Designing a minibinder for large ribosomal subunit protein uL24

The target is large ribosomal subunit protein uL24, from the Terrabacteria group: MMRKIVKGDEVEVIAGRNKGERGTVRKYIVESDRVVIEGVNLVKKHMKQGRARQAGIIEVEAPLHVSNVMLVEPGTDEPTRVGIRKDADGKNERFSKKTGNSIPNPNA

The starting binder is: EPMISYKDMTVEDVLELLKEDEGKEMEKAYEELGPEKLFEKYQDSDADFSVAAWLIYLIYIHRNQ

All structures and effects on binding described here are computed predictions, not laboratory measurements.

Is the mutant with the binder replacements L17F and F39Y a weaker or stronger partner for the target than our baseline, the starting design?

Prediction: Weaker, it appears. Helix 1 gains an aromatic ring and helix 3 a hydroxyl, but neither design can be placed reliably on the target, so contacts cannot explain the drop.

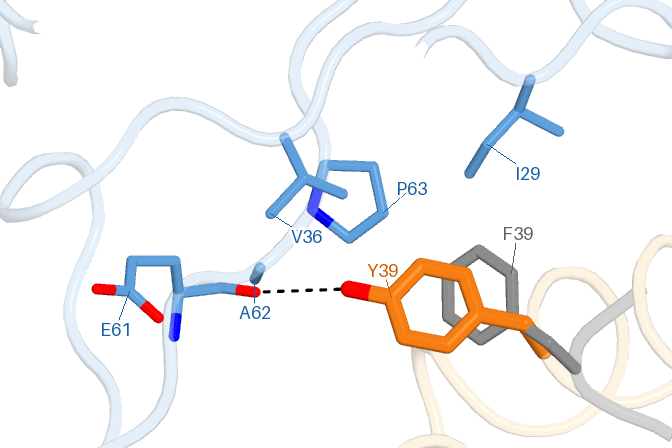
F39Y near target I29, V36 and P63, with the old binder laid onto the new pose, the old side chain gray, the new one orange and target residues blue. Dashes in these pictures mark polar contacts in a single prediction; a bond that most other predictions lack is treated as absent in the text.

If the binder carried A47E and I61E, would its binding get stronger?

Prediction: Yes, far stronger. The binder now settles into a definite position. On helix 4, E47 forms salt bridges with target R17 and K45 and rests against V43, while binder E61 pairs with target K27. Matching these positive charges probably anchors the helix, though neither replacement can be credited alone. This mutant becomes the baseline.

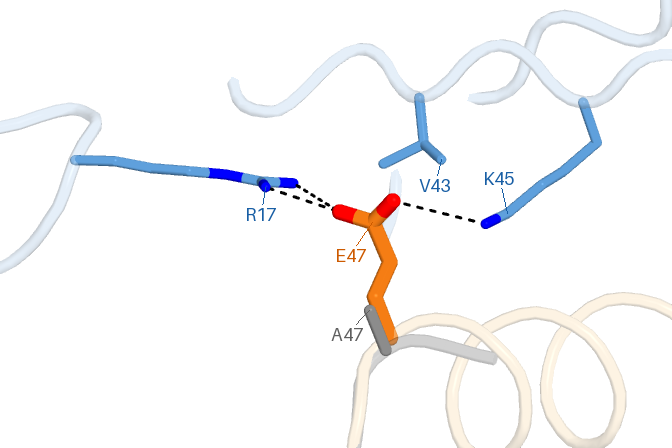
A47E with target R17, V43 and K45.

What happens to binding in the L55R mutant?

Prediction: It likely falls sharply. L55, on helix 4, lies against target I58 and V60, and with arginine there the binder has no reliable placement. A charged group presumably suits this hydrophobic patch poorly. L55 stays.

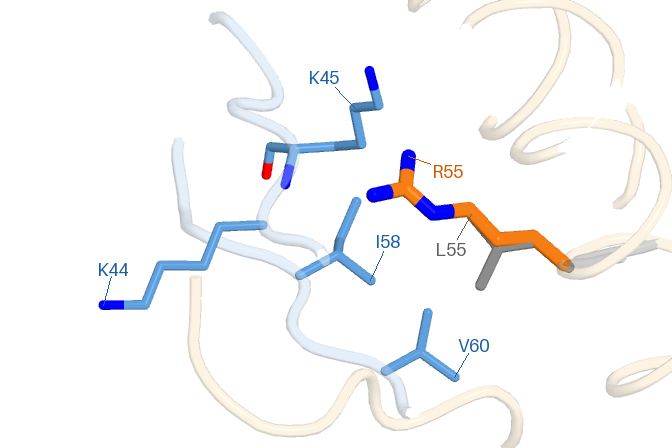
L55R laid onto the earlier design's pose, with target K44, K45, I58 and V60.

I need a binder at least as good as the baseline. Does P2Q clear that bar?

Prediction: Yes, it roughly matches it. This loop position loses proline's contact with target G56 but keeps its backbone hydrogen bond to target I57, which may matter more. A tie leaves the baseline unchanged.

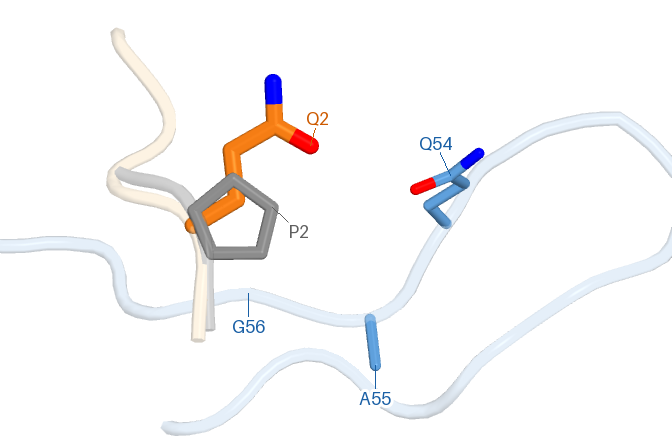
P2Q with target Q54, A55 and G56.

Is the E1T mutant a weaker or stronger partner?

Prediction: Apparently neither. At the binder's tip, E1 hydrogen-bonds to target H46 and touches I57. Threonine gives up H46 and lies against target G56 and I57, so that hydrogen bond seems dispensable.

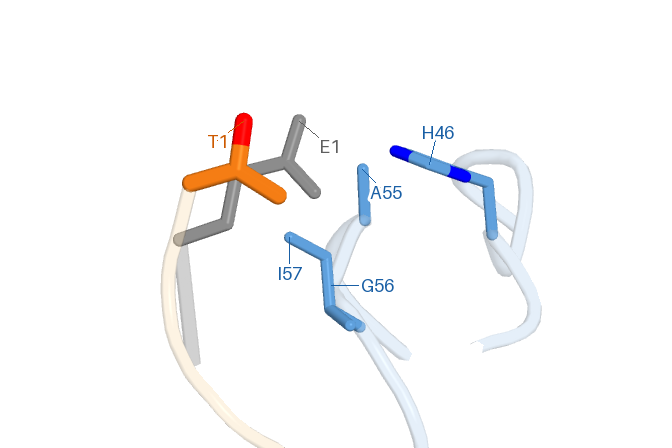
E1T with target H46, G56 and I57.

If the binder carried E36I, would it bind more tightly?

Prediction: Yes, it would. E36, on helix 3, has no lasting contact with the target, whereas isoleucine rests against target E31. Trading a negative charge for a nonpolar contact beside an acidic residue plausibly helps, even though binder W54 loses touch with target V60. E36I joins the baseline.

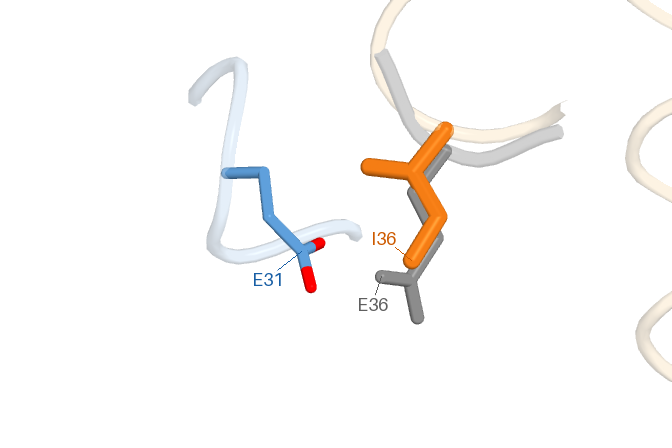
E36I with target E31.

What happens to binding with M9Y and E16D together?

Prediction: It likely goes down. Loop residue M9 touches target I58; tyrosine keeps that contact, adds target M47 and R53, and hydrogen-bonds to the Q54 backbone. On helix 1, the shorter D16 loses a faint contact with target R51. Elsewhere the binder's N-terminal segment gains contacts, but its L17 leaves target I58 and its E47 no longer lies against target V43 and K45. Those losses may outweigh the gains, though we cannot separate the two replacements. Neither is kept.

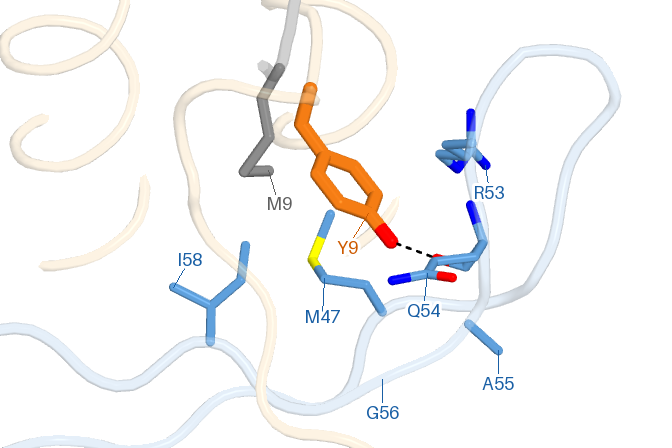
M9Y with target M47, R53, Q54 and I58.

I want to lose no ground against the baseline. Does Q43W meet that standard?

Prediction: No, it falls far short. Q43, on helix 3, hydrogen-bonds to target R34. Tryptophan presses against target R34 and P63 without that bond, and the binder shifts, gaining some contacts while its L17 parts from target K45 and I58. The ring may be too bulky for this polar site.

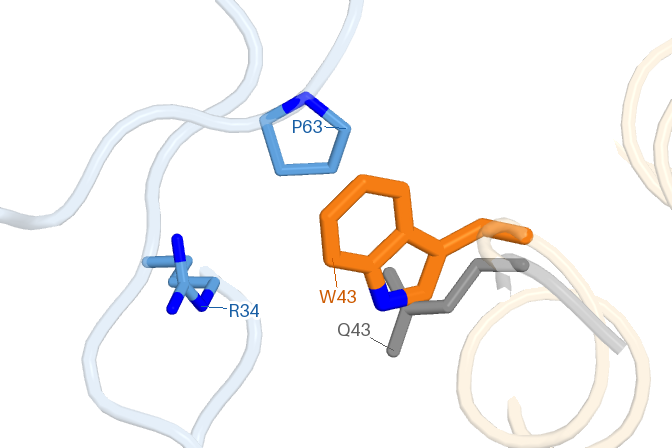
Q43W with target R34 and P63, the old binder laid onto the new pose.

Does D44Q make a weaker or stronger partner?

Prediction: Weaker, it appears. Loop residue D44 forms a salt bridge with target R34, which neutral glutamine only grazes. Binder F39 and Q43 also lose their packing against that arginine. The negative charge seems to hold this region together, and D44 stays.

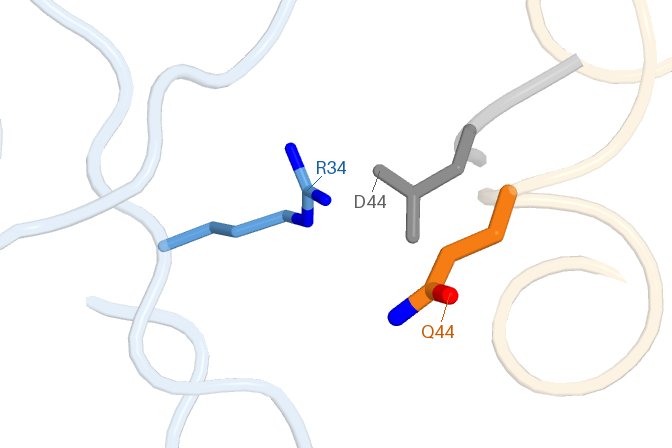
D44Q with target R34.

If the binder carried M3R, would binding strengthen?

Prediction: No, it would stay about the same. Loop residue M3 leans on target I57, while arginine sits near the like charge of target K44, and binder E47 loses its packing against target K45. These changes look unfavorable, so the contacts do not readily explain the tie.

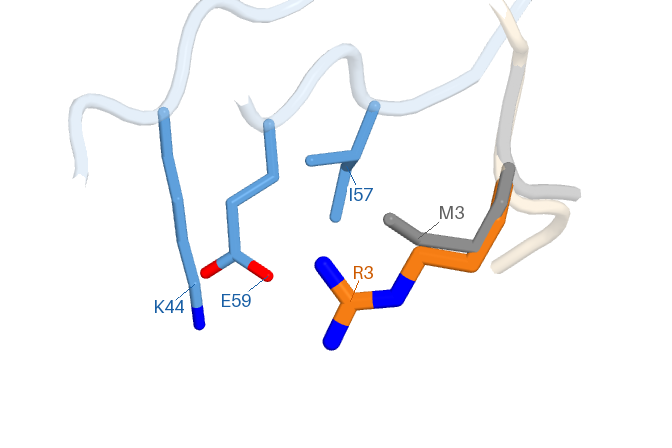
M3R with target K44, I57 and E59.

What happens to binding in the E40L mutant?

Prediction: It likely goes up. E40, on helix 3, only brushes target E31, while leucine settles against both E31 and S32. As at position 36, the benefit may come from shedding a like charge and adding packing, although binder F39 loses contact with target R34. E40L joins the baseline.

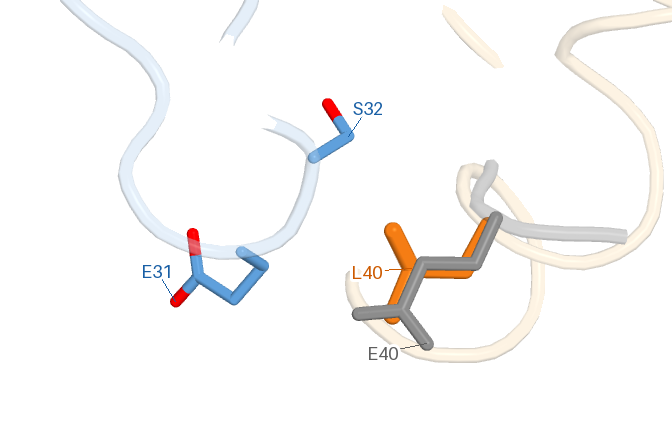
E40L with target E31 and S32.

I need at least the binding of this new baseline. Does E1G deliver it?

Prediction: Yes, it comes out about level. Glycine keeps only a trace of E1's contact with target I57, and binder D13 gains a salt bridge with target R53. As with threonine, the side chain at position 1 seems to matter little. E1 stays.

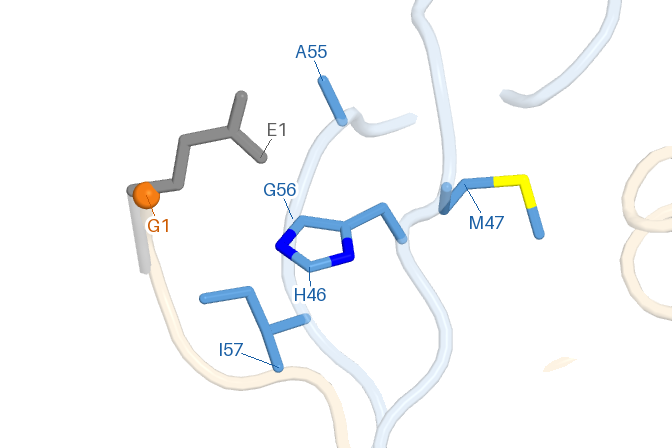
E1G with target H46, G56 and I57.

Is the F39I mutant a weaker or stronger partner?

Prediction: Much weaker, it appears. From helix 3, the F39 ring lies against target I29 and P63, whereas isoleucine makes no consistent contact. The shorter, branched side chain probably cannot reach this patch, hydrophobic though it is.

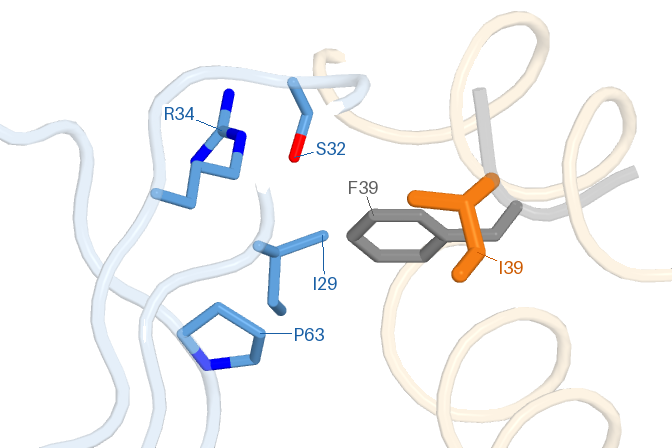
F39I with target I29, S32, R34 and P63.

If the binder carried D44W and V51W, would it hold the target more firmly?

Prediction: No, binding would weaken greatly. W44 forfeits the salt bridge with target R34. On helix 4, W51 keeps valine's contacts with target V43 and K45 and adds I58. Binder Y6 and D13 gain contacts, but L17 loses target K45 and I58, and binder L40 loses target S32. The missing charge probably contributes, as in D44Q, while the effect of V51W alone is unknown. Neither is kept.

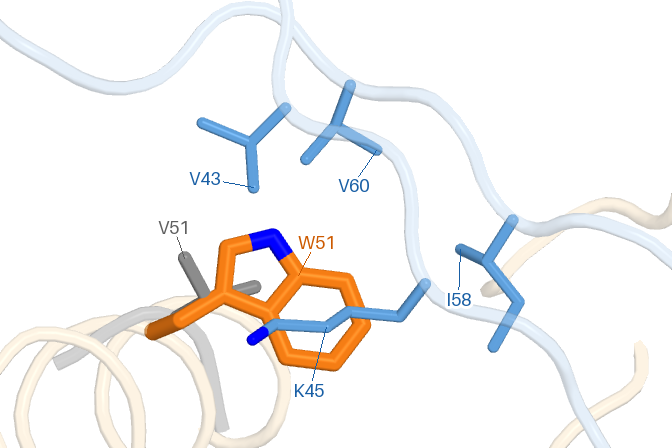
V51W with target V43, K45, I58 and V60.

What happens to binding in the M3Q mutant?

Prediction: It likely stays put. Methionine rests on target I57, while glutamine only skims I57 and E59. Since arginine is tolerated here too, this loop side chain probably contributes little. M3 stays.

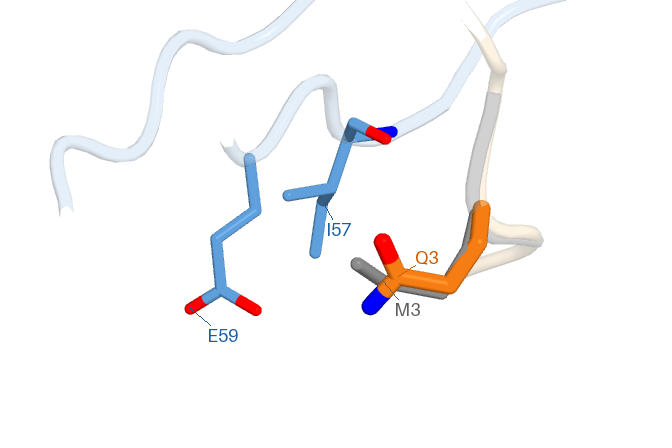
M3Q with target I57 and E59.

I need a binder no worse than the baseline. Does F39Y alone qualify?

Prediction: Yes, it about equals it. Tyrosine meets target I29 and P63 just as phenylalanine does. Set beside F39I, this suggests that the aromatic ring is what counts. It also casts suspicion on L17F in the first mutant, though that baseline differs from this one. F39 stays.

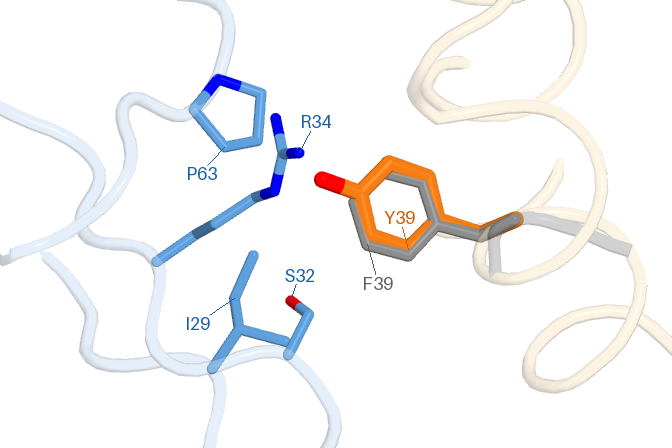
F39Y with target I29, S32, R34 and P63.

Is the L17E mutant a weaker or stronger partner?

Prediction: Apparently neither. L17, on helix 1, lies against target K45, M47 and I58. Glutamate gives up I58 but adds a hydrogen bond to the backbone of target K48 and a salt bridge with target R53. Meanwhile, binder E47 and D48 lose their salt bridges with target K45, so gains and losses may cancel. L17 stays.

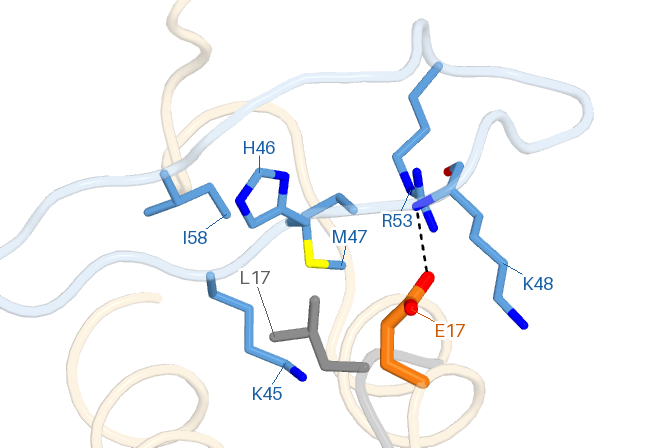
L17E with target K45, M47, K48, R53 and I58.

The best design overall carries E36I, E40L, A47E and I61E, and is predicted to bind far better than the start, with a confidently modelled interface: EPMISYKDMTVEDVLELLKEDEGKEMEKAYEELGPIKLFLKYQDSDEDFSVAAWLIYLIYEHRNQ

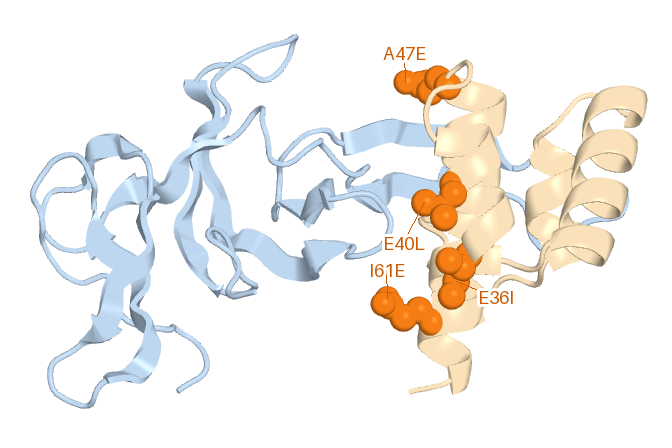
The final complex, with the target pale blue, the binder pale orange and the side chains that differ from the start as orange spheres.

So what does this target want from a binder? The predictions favor acidic side chains facing its positive charges: binder E47 at target R17 and K45, binder E61 at target K27, and binder D44 at target R34. Beside target E31, they prefer nonpolar residues to glutamate at binder positions 36 and 40. They also favor an aromatic ring at binder position 39 against target I29 and P63, leucine at 55 against target I58 and V60, and a hydrogen-bonding glutamine at 43. Binder I4 and W54 make broad contacts in the model, though no mutant tests them.

The side chains at binder positions 1 to 3 appear forgiving, perhaps because that segment holds target I57 through its backbone. What the predictions discourage is arginine at 55, a bulky ring at 43, and the loss of either the ring at 39 or the negative charge at 44.